# A minibinder at the surface of a 3'-5' exonuclease

The starting design was a helical minibinder of 85 residues, modelled against a 3'-5' exonuclease from Leptothrix ochracea.

Target sequence: MSEGLPIFAVLDFETTGSSMSQGARATEIGIVRVLRGQILDRYQSLMQTDAWVSPFIEQLTGISNTMVRQAPPAAQVMQEASVFAADCVMVAHNASFDRVFWRVERKLAACHPALFDEPTGFICTLMLSRRLYPELSSHRLGALAESFGLPDTGRAHRALADAEVTAHLFLRIVRDVEQRFATELAGRPVCPDLLRAIQQSGKKNLSSCVAQFCQKQNAQKTVQASKSAQQVGVS

Starting binder: MSEIEKFLDELEKKDLEEAVEFLEKNKEEFKKKLGKEDSEYLIYIVEKLRFEVIEELENAKDKSLKEEKKIMIKKLDDVLTLLRK

Modelled complex:
Amino acid sequence: MSEGLPIFAVLDFETTGSSMSQGARATEIGIVRVLRGQILDRYQSLMQTDAWVSPFIEQLTGISNTMVRQAPPAAQVMQEASVFAADCVMVAHNASFDRVFWRVERKLAACHPALFDEPTGFICTLMLSRRLYPELSSHRLGALAESFGLPDTGRAHRALADAEVTAHLFLRIVRDVEQRFATELAGRPVCPDLLRAIQQSGKKNLSSCVAQFCQKQNAQKTVQASKSAQQVGVS
Amino acid sequence: MSEIEKFLDELEKKDLEEAVEFLEKNKEEFKKKLGKEDSEYLIYIVEKLRFEVIEELENAKDKSLKEEKKIMIKKLDDVLTLLRK
């Protein structure tokens, strides 16, 4: 039943700043793979880059210029990370931030672009949290971790620690969608396209959003079944 | 409590739309009162907030909502331009 379910790659970067157009570069990557509500495995590495790590960024991230100089080359790390996340659905908290770094660092490393990074987009746990939990005063990762009692993953390798907290948040989101919209889903698993539909719903009635998504899937199955029967029955 | 801590405490209380308005409305005060290190921190926070608005814009279906988010991005860009001087 769960064969063919997507593997999710939950991504977090530490960086020298927030803007690559202002010269920011990634200094650490963490990725957690998730399947069938379970964490599978993890990838983590520091990344060698020429960008300056300011005292402010060092204090914020715990990553020094010395650590960056001694790290594996960024190109090697991004090639390894690309293999690790291959065929996965990408997930991040405040996903437009990590998506920019994921795209640009992979391009600088001469990795092949992910074919669907742009059309399907990342799943964003920040956006999902804002849609699903509008009553919370904050949707920052730390605040959500506190509110939900998510596992504390420590401070060593900050990118991986944050990716793990995000993975636990994502698992909570999936469970909450399954339980909250059980009637509308009628046994359907929570899939990436449903999550994207919820992100795009705005702050409107989510039950209606889920119901409409499921109705569109039923209509598409009917049309596809008719086309398949016609192709087989062309004979 | 330092000036940056006061600003961040106010910002924490606000939803996304209110936070953008707060930043735009007070940008001259931030520039006047913050030293270099605190300005770098505020710039980092504002850039992260700008990514949140971009995510909302990319997920918006309604033309009016898209225009609202573009205006928010412009306000944040004005704040960043001022702080980076």

The binder lay against the target mainly through helix 3. Near one end of that helix, its Y41 and Y44 rested on target F56. In the middle, binder F51 sat among target S18, S96, F97 and V100. Farther along, binder E55, E56 and E58 formed salt bridges with an arginine-rich surface made by target R99, R130 and R131.

Every structure and effect on binding described here was computed by a predictive model, not measured. Each mutant carried one edit to the best design so far and was compared with that design.

## Along helix 3

The first mutant changed Y to S at position 44 and ranked far worse. The tyrosine had lain against target F56, I57 and L60, a hydrophobic patch well suited to a broad aromatic ring. With serine there, the binder could not be placed reliably on the target. A small polar side chain probably left too much of the patch uncovered.

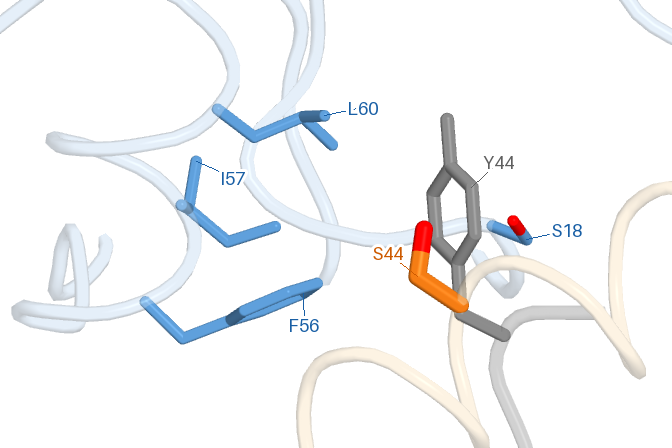
Y to S at position 44, with the old side chain in gray, the new one in orange, and target S18, F56, I57 and L60 in blue. Only one of the repeated predictions is pictured each time, with dashes for its possible hydrogen bonds; the description keeps to bonds found in a majority of the models.

Changing E to D at position 52 was predicted to weaken binding. The glutamate had touched target L126, and the shorter aspartate kept that contact while adding a salt bridge to target R130. These contacts did not explain the decline, a reminder that a new salt bridge need not improve the whole interface.

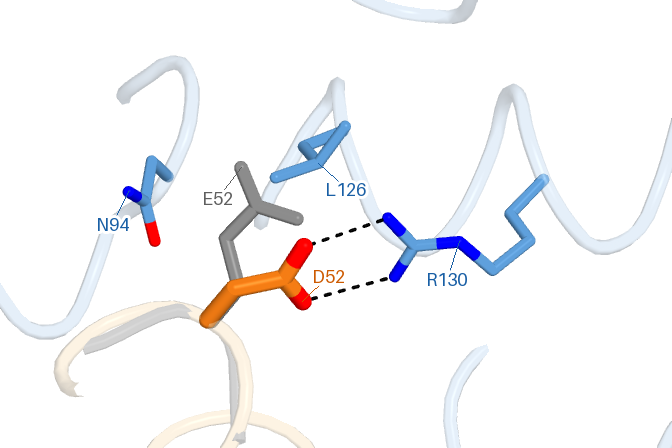
E to D at position 52, beside target N94, L126 and R130.

The mutant with I to E at position 54 ranked worse. Isoleucine had only grazed target S96, and glutamate found no lasting partner on the target. Little direct contact was lost, so the cost may have come from placing an unpaired charge at the edge of the interface.

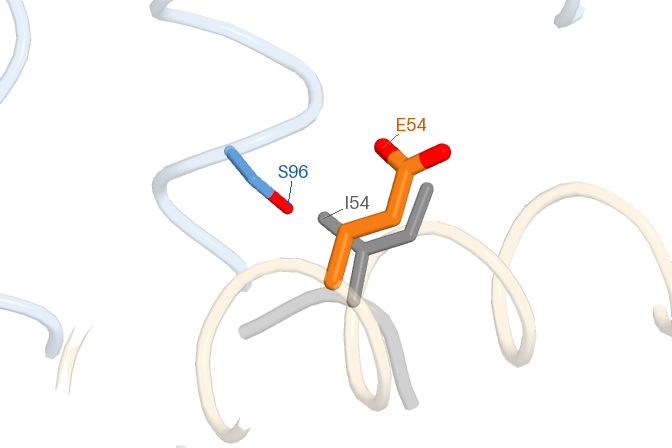
I to E at position 54, near target S96.

An edit of E to K at position 55 was predicted to weaken binding greatly. The glutamate had formed a salt bridge with target R99, hydrogen-bonded to the backbone of S96, and nestled against S96, C124 and M127. The lysine mutant had no dependable binding arrangement. Reversing the charge likely replaced attraction to R99 with repulsion, and the starting design remained the best so far.

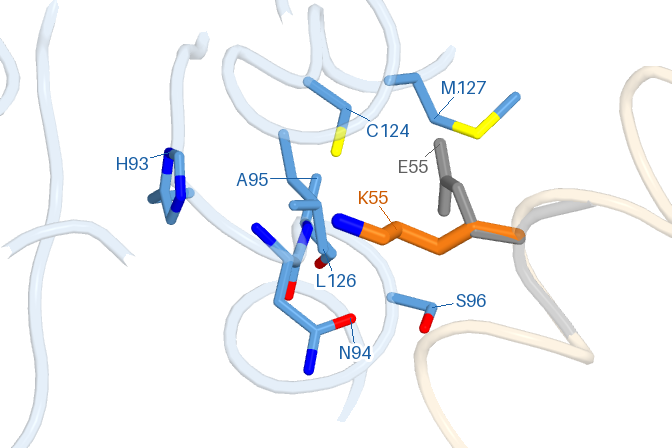
E to K at position 55, with the mutant laid onto the earlier design's pose near target S96, C124 and M127.

With F to Y at position 51, the design ranked better. Tyrosine preserved the phenylalanine's contacts with target S18, S96, F97 and V100, as well as its backbone hydrogen bond to S96. It also added a hydrogen bond to the backbone of target S18. The added hydroxyl plausibly satisfied a polar group without disturbing the ring's fit. This mutant became the best design so far, and Y51 was carried forward.

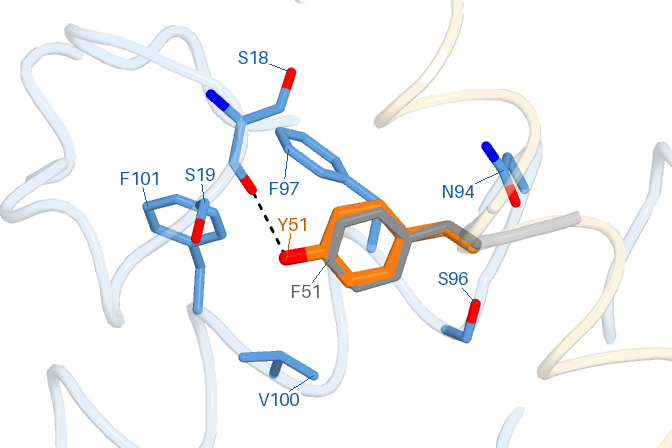
F to Y at position 51, among target S18, S96, F97 and V100.

## Facing the target's arginines

In helix 1, E to D at position 12 left the ranking about the same. Aspartate retained the salt bridge to target R140, lay against that residue and added a hydrogen bond to target S138. Elsewhere, binder E17 gained a salt bridge to target K203. The extra contacts brought no clear advantage, and the edit was not kept.

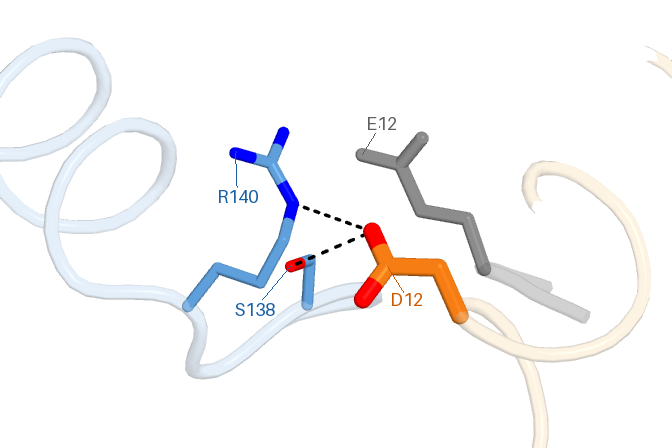
E to D at position 12, beside target S138 and R140.

The next mutant, E to Q at position 52, ranked far worse. In the design carrying Y51, this glutamate made a salt bridge to target R130 and a backbone hydrogen bond to N94, besides touching L126. Glutamine kept only the L126 contact, and binder N59 lost its hydrogen bond to target Q199. Since aspartate had also done worse earlier, the site appeared to need glutamate's length as well as its charge.

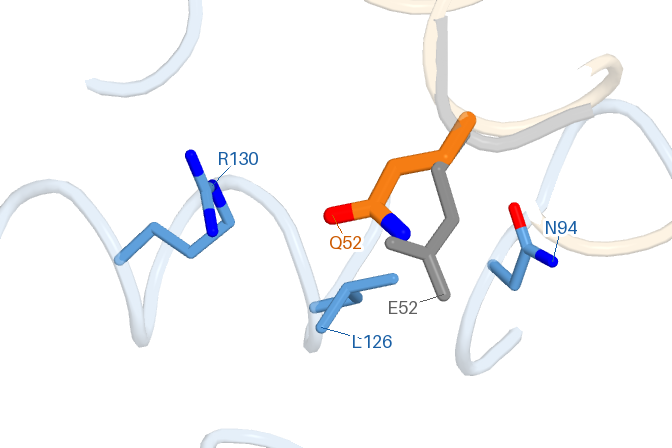
E to Q at position 52, with target N94, L126 and R130.

Predicted binding was essentially unchanged by E to D at position 58. Both side chains formed a salt bridge with target R99, suggesting that this spot near the end of helix 3 could accommodate either length of acid. The design kept E58.

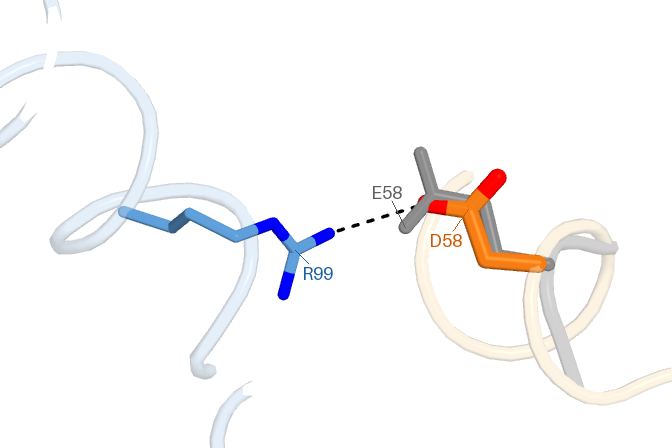
E to D at position 58, next to target R99.

## Around target S18 and F97

Changing K to R at position 48 made no real difference to the ranking. Like lysine, arginine leaned on target F97 and made a backbone hydrogen bond to N94, and it also reached target S18 with a new hydrogen bond. One long, positively charged side chain seemed to serve about as well as the other, so arginine was not adopted.

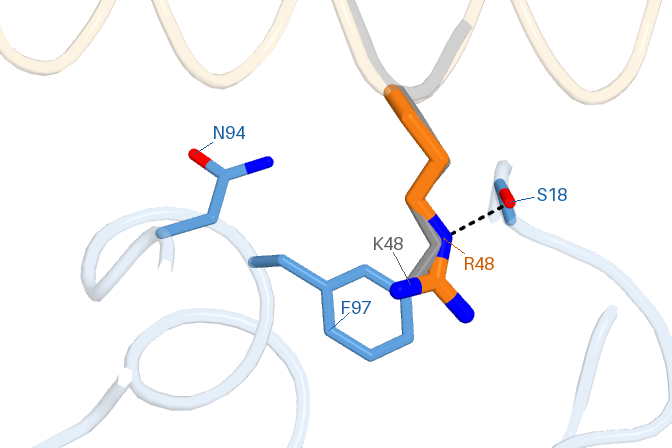
K to R at position 48, with target S18, N94 and F97.

The edit Y to V at position 51 was predicted to weaken binding sharply. Tyrosine had spanned target S18, S96, F97 and V100, whereas the valine mutant could not be positioned with confidence. Valine was probably too short to fill the site, and it had no hydroxyl to offer the S18 backbone. Its branching close to the main chain is also less favorable in a helix.

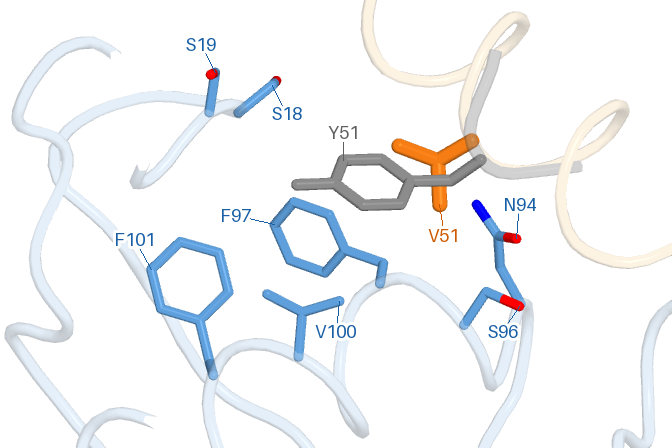
Y to V at position 51, among target S18, S96, F97 and V100.

## Near target R130 and R99

In helix 2, L to D at position 16 ranked about level with the best design so far. Leucine had made only glancing contact with target R130, while aspartate formed a salt bridge with it. Exposed charge pairs often yield little because both partners already interact well with water, which may have been the case here. The edit was left behind.

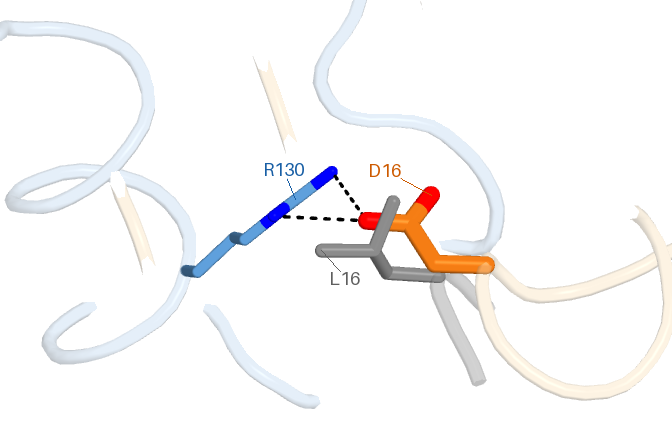
L to D at position 16, near target R130.

The edit E to K at position 55 was then made in the design carrying Y51, and it ranked far worse. Glutamate had still been paired with target R99, bonded to the S96 backbone and seated against C124 and M127. Lysine again left the binder's placement uncertain. The tyrosine one helical turn away evidently could not compensate for the charge reversal.

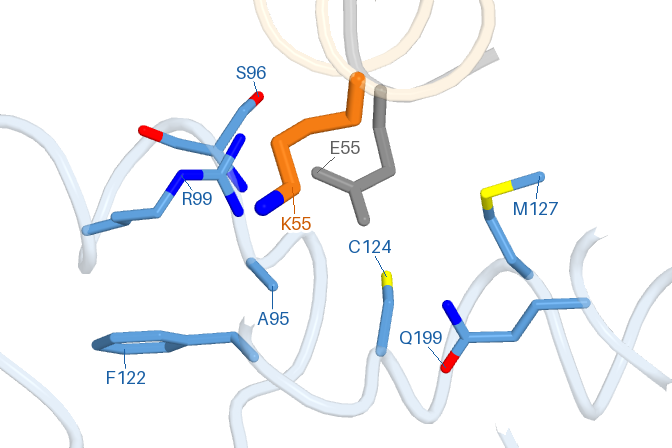
E to K at position 55, with the mutant laid onto the earlier design's pose near target S96, R99, C124 and M127.

## The middle of helix 3

A mutant with E to M at position 47 ranked far worse. Methionine touched target S18, as glutamate had. The losses appeared elsewhere: binder E40 no longer touched target F56, and binder N59 lost its hydrogen bond to target Q199. Changes so far apart could mean that the helix sat differently, but the local contacts did not explain the size of the drop.

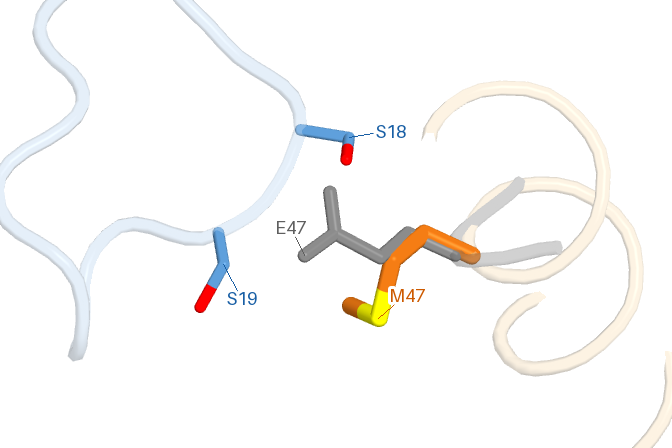
E to M at position 47, beside target S18 and S19.

Changing Y to L at position 51 was predicted to weaken binding substantially. Leucine held on to target S96 and F97, including the backbone hydrogen bond to S96, but reached neither S18 nor V100. Binder E47 also traded its packing against S18 for a hydrogen bond. Together with the valine result, this suggested that hydrophobicity alone was insufficient and that the site favored the reach of an aromatic ring.

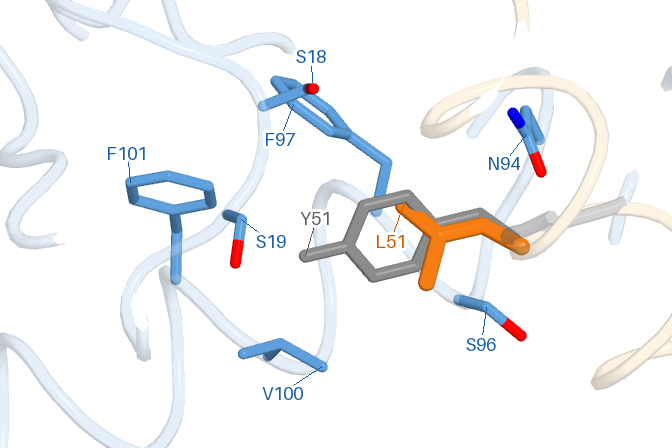
Y to L at position 51, among target S18, S96, F97 and V100.

The edit K to M at position 48 was predicted to strengthen binding. Methionine kept the contact with target F97 and the backbone hydrogen bond to N94, and it also settled against S18. Elsewhere, binder E17 paired with target K203 and binder I54 closed against target S96. Meanwhile, binder E40 lost a hydrogen bond to target S54, and binder Y44 and Y51 lost contact with target I57 and V100, respectively.

Because arginine had changed little, a reasonable inference was that this position benefited from a long, flexible side chain without the cost of partly burying a charge beside F97. The mutant became the best design so far, carrying M48 forward with Y51.

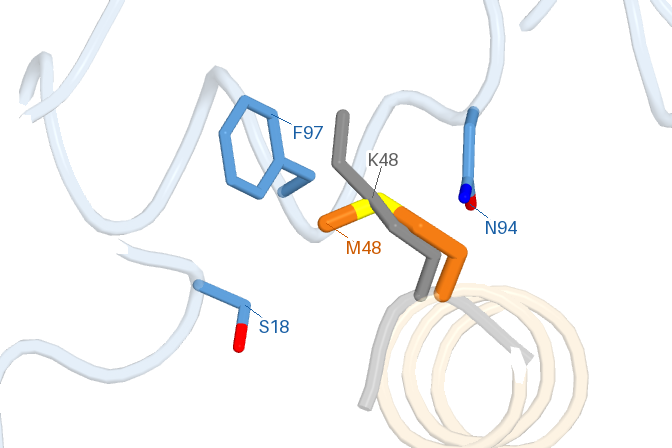
K to M at position 48, with target S18, N94 and F97.

## The loop after helix 3

With K to F at position 61, the ranking stayed about where it was. Lysine had rested against target Q200, whereas phenylalanine only brushed it, and binder E40 regained its hydrogen bond to target S54. The ring apparently found no hydrophobic surface to cover, and K61 was retained.

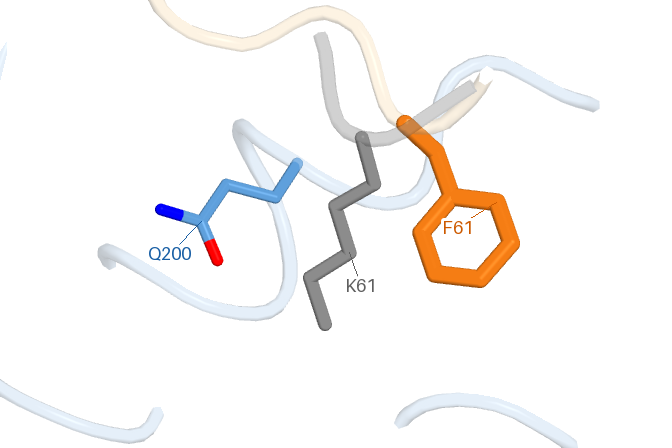
K to F at position 61, near target Q200.

## The whole interface

The best design overall combined F to Y at position 51 with K to M at position 48, and it ranked better than the start. Its interface was predicted with confidence.

Final binder: MSEIEKFLDELEKKDLEEAVEFLEKNKEEFKKKLGKEDSEYLIYIVEMLRYEVIEELENAKDKSLKEEKKIMIKKLDDVLTLLRK

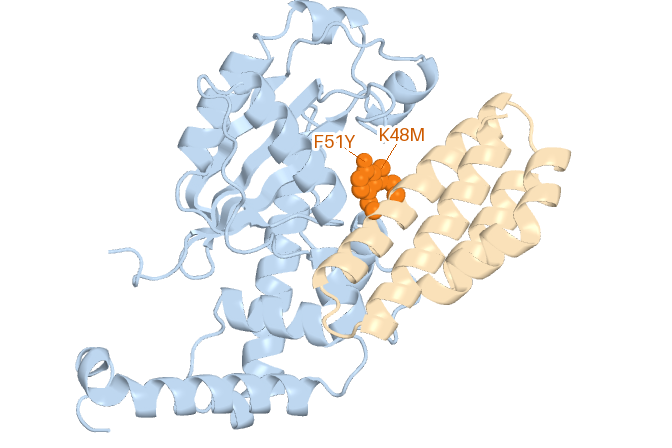
The final complex, with the target in pale blue, the binder in pale orange and the side chains that differ from the start as orange spheres.

For this target, the predictions favored a binder helix with aromatic and nonpolar side chains along one stretch and acids along the next. The nonpolar stretch did best with tyrosine at position 44 over target F56 and L60, methionine at 48 beside target F97, and tyrosine at 51, covering target S96 and F97 while hydrogen-bonding to the S18 backbone. The acidic stretch favored glutamate at 52 for target R130 and at 55 for target R99. Binder E47 and I54 were also worth keeping, although each was compared with only one alternative and the reasons were less clear.

The predictions argued against replacing the rings at 44 and 51 with smaller side chains, shortening or neutralizing the acid at 52, and reversing the charge at 55. The outlying positions 12, 16, 58 and 61 tolerated the edits tried, but added polar contacts at the rim brought no clear gain. What the predictions rewarded was a better chemical fit at the center, around target S18 and F97, with the neighboring salt bridges left intact.